# Refining a Nanobody Against a Carboxypeptidase Regulatory-Like Domain, Mutation by Mutation

The target was a carboxypeptidase regulatory-like domain-containing protein from a Gemmatimonadota bacterium, possibly one domain of a longer chain. The binder was a nanobody. Residues are numbered sequentially along each chain shown, not by an antibody scheme.

Target sequence: MIRVRFLLGIQLALSLPSVLACDDFFTEDLATGPVMCTKDMRAGIVLTVVDEVTGNPALSGSTITLQDQSYVETLPQGSSAGAWERKGNYDIIISHPDYLTWLRQNVLVTADECHVHTVEIEAKLKKRT

Starting nanobody: QVQLQESGGGLVQPGGSLRLSCAASGRTYRTDVMGWFRQAPGKGREFVASIVRLTGSTDYTDSVKGRFTISRDNAKNTMYLQMNNLKPEDTATYYCARNVGYGSVDEPKNYDHWGQGTQVTVSS

Modelled complex:
Amino acid sequence: MIRVRFLLGIQLALSLPSVLACDDFFTEDLATGPVMCTKDMRAGIVLTVVDEVTGNPALSGSTITLQDQSYVETLPQGSSAGAWERKGNYDIIISHPDYLTWLRQNVLVTADECHVHTVEIEAKLKKRT
Amino acid sequence: QVQLQESGGGLVQPGGSLRLSCAASGRTYRTDVMGWFRQAPGKGREFVASIVRLTGSTDYTDSVKGRFTISRDNAKNTMYLQMNNLKPEDTATYYCARNVGYGSVDEPKNYDHWGQGTQVTVSS
């Protein structure tokens, strides 16, 4: 009885296969052959904000808000780029203490399987009188 | 689809006050800009004030700064214009309007819906 159990103990070596499941072996980049995407982030919207009369830059002091339905994004102060890697149909609002509020609606941001296609928008702001 | 109805106009003495209301019906979006314009006889529509419904940001024409205050109640879908220290030159038909297009808030061409107007008359 003990000798048979000792011989069956040799069959316990079957537990070794778990080491063969190394995660490096199954990287999806190698196994699938899909299009390889760059890891850089791309803006969905890039704004050029200028004075309507002079053409001078007016981005400094601007507050820029993007909205796609319930999604609302306020750009960091001094930034003119947003909707990073996010498709949508955006409304754009620009406020500035020296300029009248500016609005652009229905800015469609599309993407392929890797990145959004950047939409460039020029905003010509009118000075307060 | 959207309908705008002004109310609160009337006859007032110089230095007096009025509060205009603009009730919107139908579909509204948080991104729209609501504006007040006024038109005196023989003149074009003049920008008075606007408010961004999403952010609450406001703009005023210079002649009304410090005297007029635009506000909104998003729950009631209503915009208001509080007009204080009224002057004879404020006499006009006042229109509310909605900008859902693009461009600067002071341009009447950028507004796609208009109310029928309410008369404000300032005279002694």

In its modelled pose, the nanobody sat across target strands and neighboring loops, using mostly its second and third binding loops, CDR2 and CDR3. From CDR2, Val52 and Leu54 met a patch formed by the target's Ile93, Gln67 and Val72, while Asp59 reached Leu100, Thr101 and Arg128. In CDR3, Gly103 and Val105 paired backbone to backbone with the target's Leu103 and Thr101, and Asp106 and Glu107 faced its Lys126. CDR1 added Thr31, beside the target's Asp91.

All structures and binding outcomes here were computed from predicted interfaces; none has been measured.

Each round mutated the parent sequence, meaning the best design so far.

## 1. D59H

The mutation D59H, in CDR2, was predicted to impair binding severely, so the parent sequence stayed as it was. Asp59 had formed a salt bridge with the target's Arg128, hydrogen bonds to the side chain and backbone of Thr101, and contact with Leu100. With histidine, the model offered no trustworthy placement. A likely reason is the loss of the negative charge that had faced Arg128.

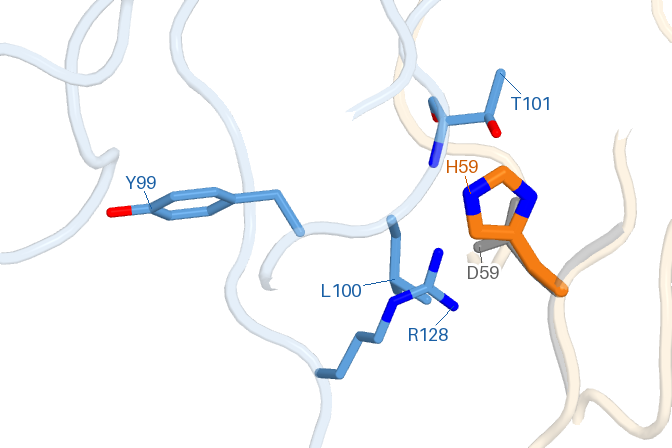
D59H, laid onto the earlier design's pose, with the old side chain in gray, the new one in orange and the target's Tyr99, Leu100, Thr101 and Arg128 in blue. Each close-up shows one of several predicted models, with close polar atoms joined by dashes; the description keeps to bonds found in a majority of the models.

## 2. D59E

At the same position, D59E was predicted to diminish binding by a wide margin, and the parent sequence was kept. Glutamate preserved the negative charge that aspartate had offered Arg128, yet again no reliable pose emerged. Charge alone therefore seemed insufficient. Glutamate is longer by one carbon, and that extra length may not have suited this site.

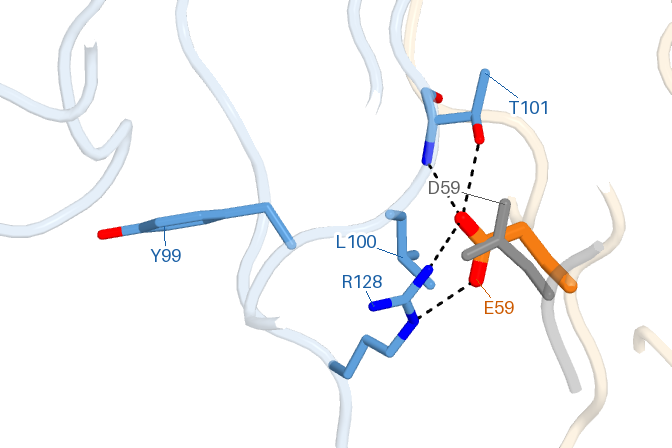
D59E beside the target's Tyr99, Leu100, Thr101 and Arg128.

## 3. D106F

In CDR3, D106F was predicted to impair binding severely and was not carried forward. Asp106 had rested against the target's Leu100 and Lys126 and formed a salt bridge with that lysine. The phenylalanine variant had no dependable pose. Phenylalanine is large and uncharged, so it probably could not replace the attraction to Lys126.

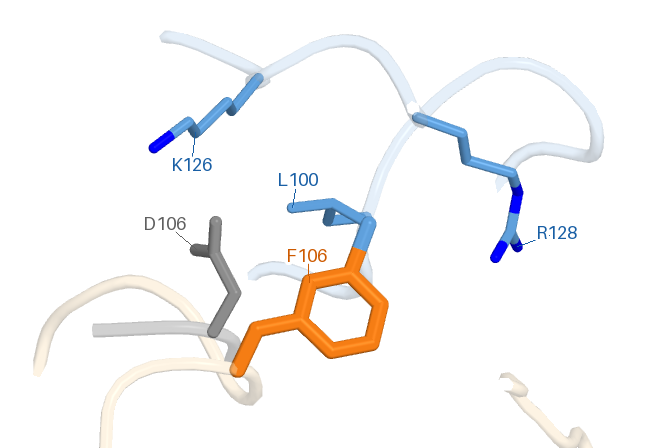
D106F beside the target's Leu100, Lys126 and Arg128.

## 4. D32N

The CDR1 mutation D32N was predicted to improve binding, and the result became the new parent sequence. Asp32 had made no lasting contact with the target, and Asn32 only grazed Gln105. Elsewhere, the binder's Leu54 gained contact with Ile93. These small shifts hardly explain the gain. One possibility is that removing a negative charge eased repulsion from the target's Asp91, which lies near this loop.

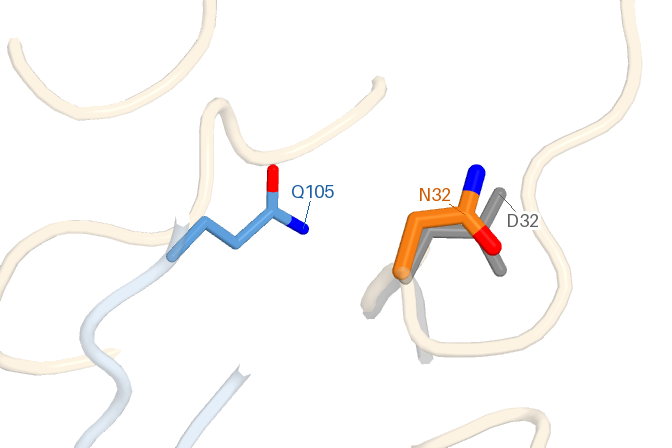
D32N beside the target's Gln105.

## 5. Y102G

Next came Y102G in CDR3, which was predicted to boost binding and was carried into the parent sequence. Tyr102 had lain against the target's Arg104. Gly102 gave up that contact but paired backbone to backbone with Leu103, and the binder's Asp62 gained a hydrogen bond to Thr129. Having no side chain, glycine may have let the loop come close enough for the backbone pairing.

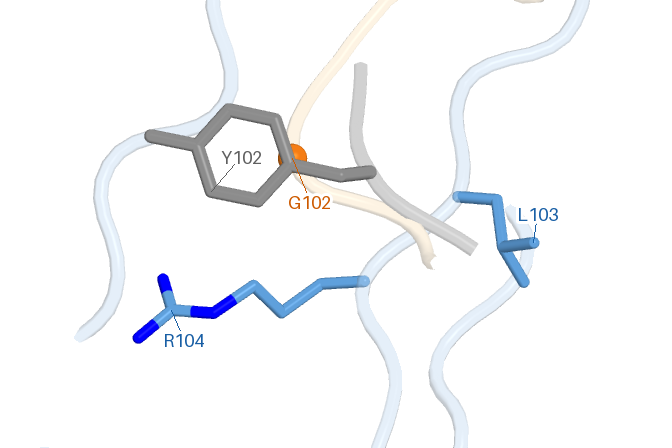
Y102G beside the target's Leu103 and Arg104.

## 6. E107W

E107W, also in CDR3, was predicted to impair binding, leaving the parent sequence unchanged. Glu107 had formed a salt bridge with the target's Lys126, although it also sat near the like-charged Glu52. Trp107 found no lasting contact, and the neighboring Ser104 lost its touch with Lys126. The most likely cost was the missing negative charge, which apparently mattered more than relief from Glu52.

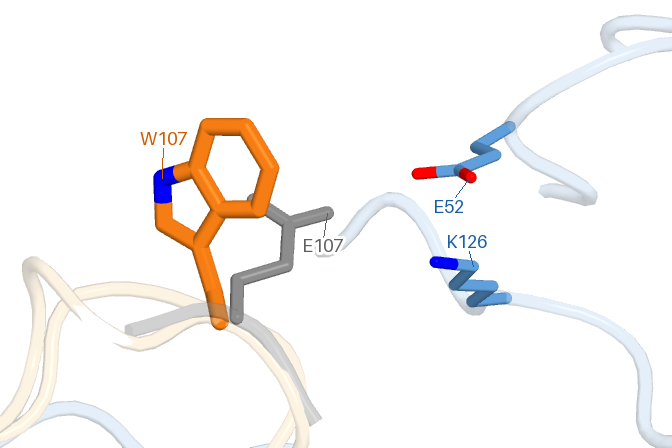
E107W beside the target's Glu52 and Lys126.

## 7. N32Y

Returning to CDR1, N32Y was predicted to diminish binding, so Asn32 remained in the parent sequence. There, Asn32 had hydrogen-bonded to the target's Asp91 and touched Ile93; Tyr32 held neither contact. Arg30 and Thr31 gained hydrogen bonds to Asn106 and Gln105, but Val33 and Asn99 lost contact with Leu103, and Ser104 with Lys126. The bulk of tyrosine may have disturbed the surrounding fit.

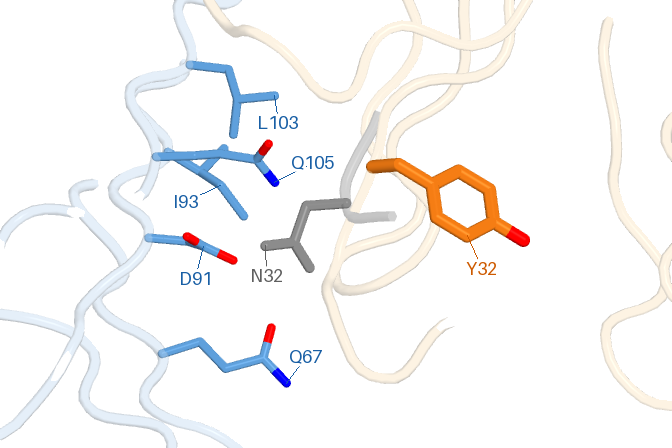
N32Y beside the target's Gln67, Asp91, Ile93, Leu103 and Gln105.

## 8. D59S

In CDR2, D59S was predicted to impair binding severely, and the parent sequence was retained. Serine is small and polar but uncharged, so it could not have restored the salt bridge between Asp59 and the target's Arg128. Once more, the model did not settle on a credible pose. The missing charge is again a plausible cause.

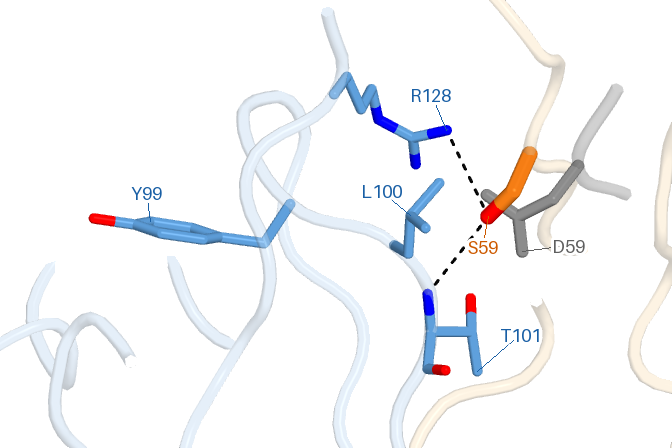
D59S beside the target's Tyr99, Leu100, Thr101 and Arg128.

## 9. R30S/G102Y

The paired mutations R30S/G102Y, in CDR1 and CDR3, were predicted to diminish binding and were not kept. Arg30 had formed a salt bridge with the target's Asp91 and lain along Gln67 and Gln69; Ser30 merely brushed Gln67. Tyr102 returned to Arg104, while Gly102's backbone pairing with Leu103 disappeared. Losing the positive charge opposite Asp91 may have contributed, but the round cannot divide the blame between the two changes.

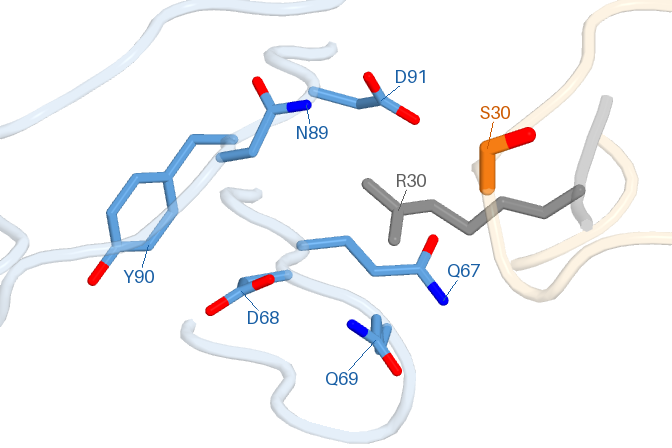
R30S, one of the two mutations, beside the target's Gln67, Asp68, Gln69, Asn89, Tyr90 and Asp91.

## 10. D59G/G103R

Another pair, D59G/G103R, was predicted to impair binding severely, and the parent sequence stood. Glycine removed the whole Asp59 side chain, with its links to the target's Leu100, Thr101 and Arg128. Arginine put a long, charged side chain where Gly103 had paired with Leu103 through its backbone. No dependable pose resulted. Either change could have been harmful, and their effects were not separated.

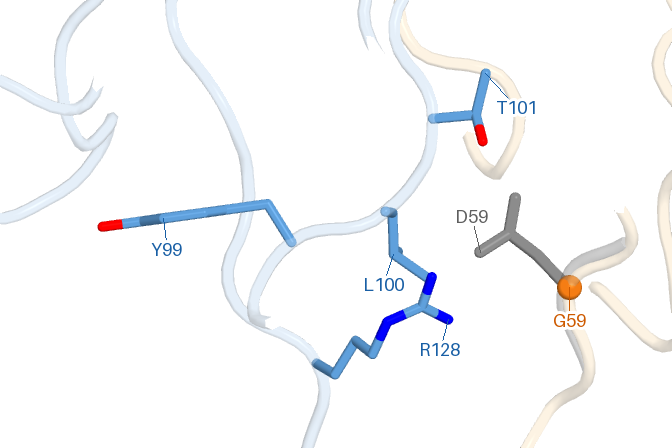
D59G, one of the two mutations, laid onto the earlier design's pose beside the target's Tyr99, Leu100, Thr101 and Arg128.

## 11. D59Q

D59Q was predicted to diminish binding by a wide margin, so Asp59 stayed in the parent sequence. This time the modelled contacts were informative. Gln59 still touched the target's Leu100 and Thr101 and kept a hydrogen bond to Thr101, but it lost the bond to that residue's backbone and the salt bridge with Arg128. Glutamine is polar but neutral, so hydrogen bonding apparently could not make up for the lost charge.

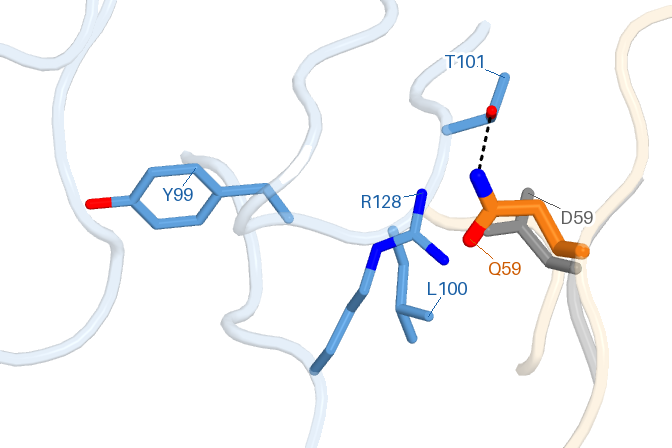
D59Q beside the target's Tyr99, Leu100, Thr101 and Arg128.

## 12. V33A/V100I

The joint mutations V33A/V100I, in CDR1 and CDR3, were predicted to improve binding, and both entered the parent sequence. Ala33 had a fainter contact with the target's Leu103 than Val33 had made, while residue 100 only skimmed Gln105 before and after. Val105 gained contact with Leu103, but Asp62 lost its hydrogen bond to Thr129. These mixed contacts do not clearly explain the gain, nor show which mutation supplied it.

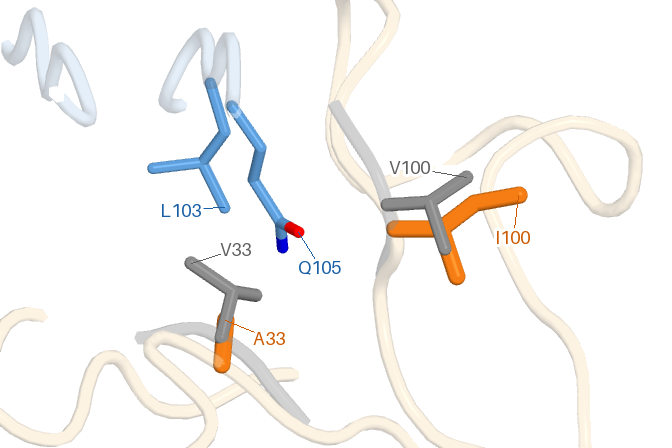
V33A and V100I beside the target's Leu103 and Gln105.

## 13. G103Y

G103Y, in CDR3, was predicted to impair binding severely and was set aside. Tyr103 kept the backbone pairing with the target's Leu103 and even added contacts with Trp102 and Arg104. However, Asn99 lost its backbone hydrogen bond to Gln105. The large side chain may have pushed the loop out of its best fit, outweighing the added contact.

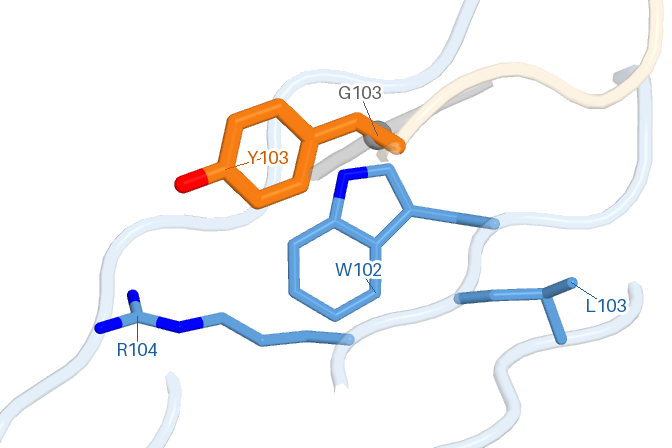
G103Y beside the target's Trp102, Leu103 and Arg104.

## 14. G103L

At the same glycine, G103L was predicted to diminish binding by a wide margin, and the parent sequence was kept. Leu103 of the binder touched the target's Trp102, but the backbone pairing with the target's own Leu103 vanished at both Gly102 and position 103. Contacts from Asn99 to Gln105 and from Ser104 to Lys126 also went, though Ser57 gained a hydrogen bond to Ser95. As with tyrosine, added bulk is the likely problem.

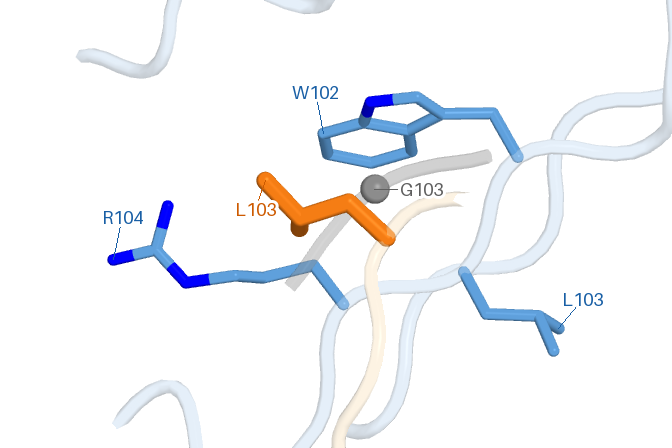
G103L beside the target's Trp102, Leu103 and Arg104.

## 15. I100V/G102W

The CDR3 pair I100V/G102W was predicted to impair binding severely, so neither mutation was adopted. Val100 grazed the target's Gln105 much as Ile100 had. Trp102 lay against Arg104 but lost Gly102's backbone pairing with Leu103, and Asn99 lost its backbone bond to Gln105. Tryptophan's bulk is a reasonable suspect, although the pair leaves the individual effects unresolved.

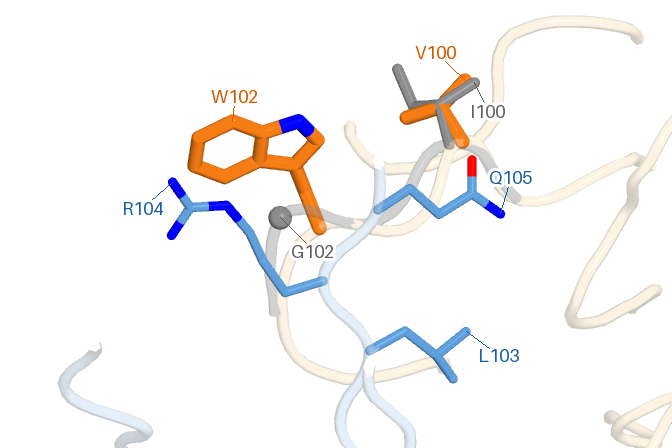
G102W and I100V beside the target's Leu103, Arg104 and Gln105.

## 16. V52M/N99L

V52M/N99L, spanning CDR2 and CDR3, was predicted to diminish binding by a wide margin, and the parent sequence remained. Met52 kept Val52's contact with the target's Ile93 and added Thr101. Leu99 still touched Leu103 but lost Asn99's backbone bond to Gln105. Arg30 gained a hydrogen bond to the backbone of Asn89, while Ser104 and Val105 lost contacts with Lys126 and Leu103. The larger side chains may have upset the packing, but neither was tested alone.

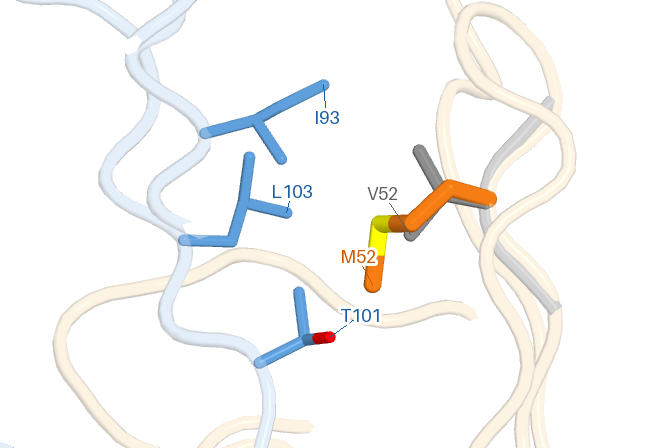
V52M, one of the two mutations, beside the target's Ile93, Thr101 and Leu103.

## 17. V105L

V105L, in CDR3, was predicted to impair binding severely, and Val105 was retained. Leu105 still touched the target's Thr101 and Leu103, but the backbone pairing with Thr101 was lost, as were Asn99's bond to Gln105 and Ser104's contact with Lys126. Leucine is only slightly larger than valine, yet that added size may have been enough to disturb a close fit.

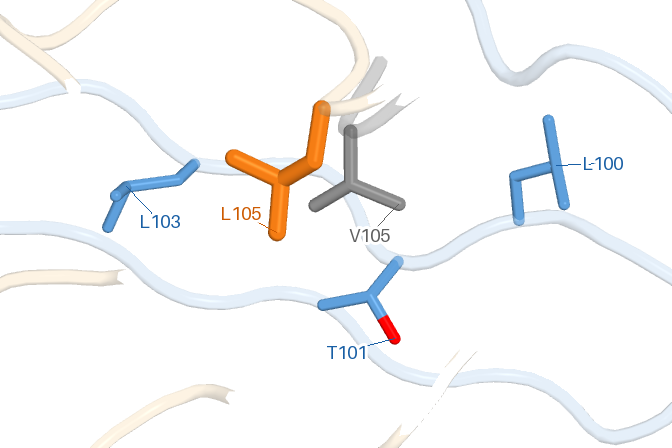
V105L beside the target's Leu100, Thr101 and Leu103.

## The final design

The best design was the parent sequence established in round 12, carrying D32N, V33A, V100I and Y102G. It was predicted to bind far better than the starting nanobody, with a confidently modelled interface.

Final nanobody: QVQLQESGGGLVQPGGSLRLSCAASGRTYRTNAMGWFRQAPGKGREFVASIVRLTGSTDYTDSVKGRFTISRDNAKNTMYLQMNNLKPEDTATYYCARNIGGGSVDEPKNYDHWGQGTQVTVSS

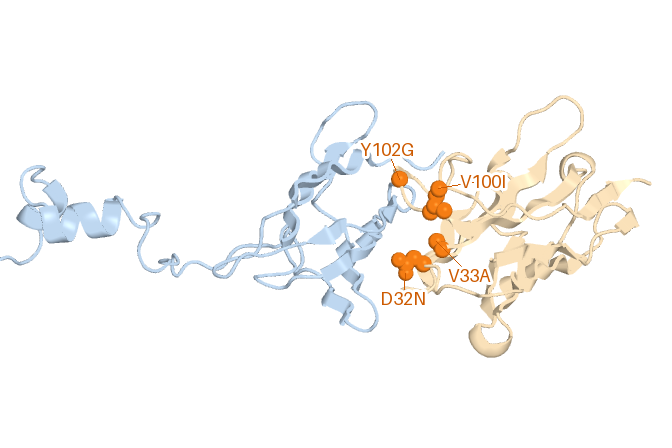
The whole final complex, with the target in pale blue, the binder in pale orange and the side chains that differ from the start as orange spheres.

## What this target wants from a binder

The predictions favor a short, negatively charged side chain at binder position 59, facing the target's Arg128 and Thr101. Aspartate outperformed histidine, glutamate, serine and glutamine there, and glycine also failed, though alongside another change. Acids are also favored at 106 and 107, opposite Lys126, but only one aromatic replacement was tried at each.

Along the target's Thr101 and Leu103, the predictions favor compact residues that allow backbone pairing. Glycine suited 103 better than tyrosine or leucine, and valine suited 105 better than leucine. At 102, glycine improved on tyrosine; the later returns to large aromatics fared poorly, but in combinations. Extra side-chain contact here is no guarantee of better predicted binding.

In CDR1, asparagine at 32 was favored over both aspartate and tyrosine, suggesting a modest, neutral, polar side chain near Asp91. Alanine at 33 and isoleucine at 100 are supported only as a pair. Keeping Arg30, Val52 and Asn99 is a sensible but tentative choice, since each was changed only together with another residue.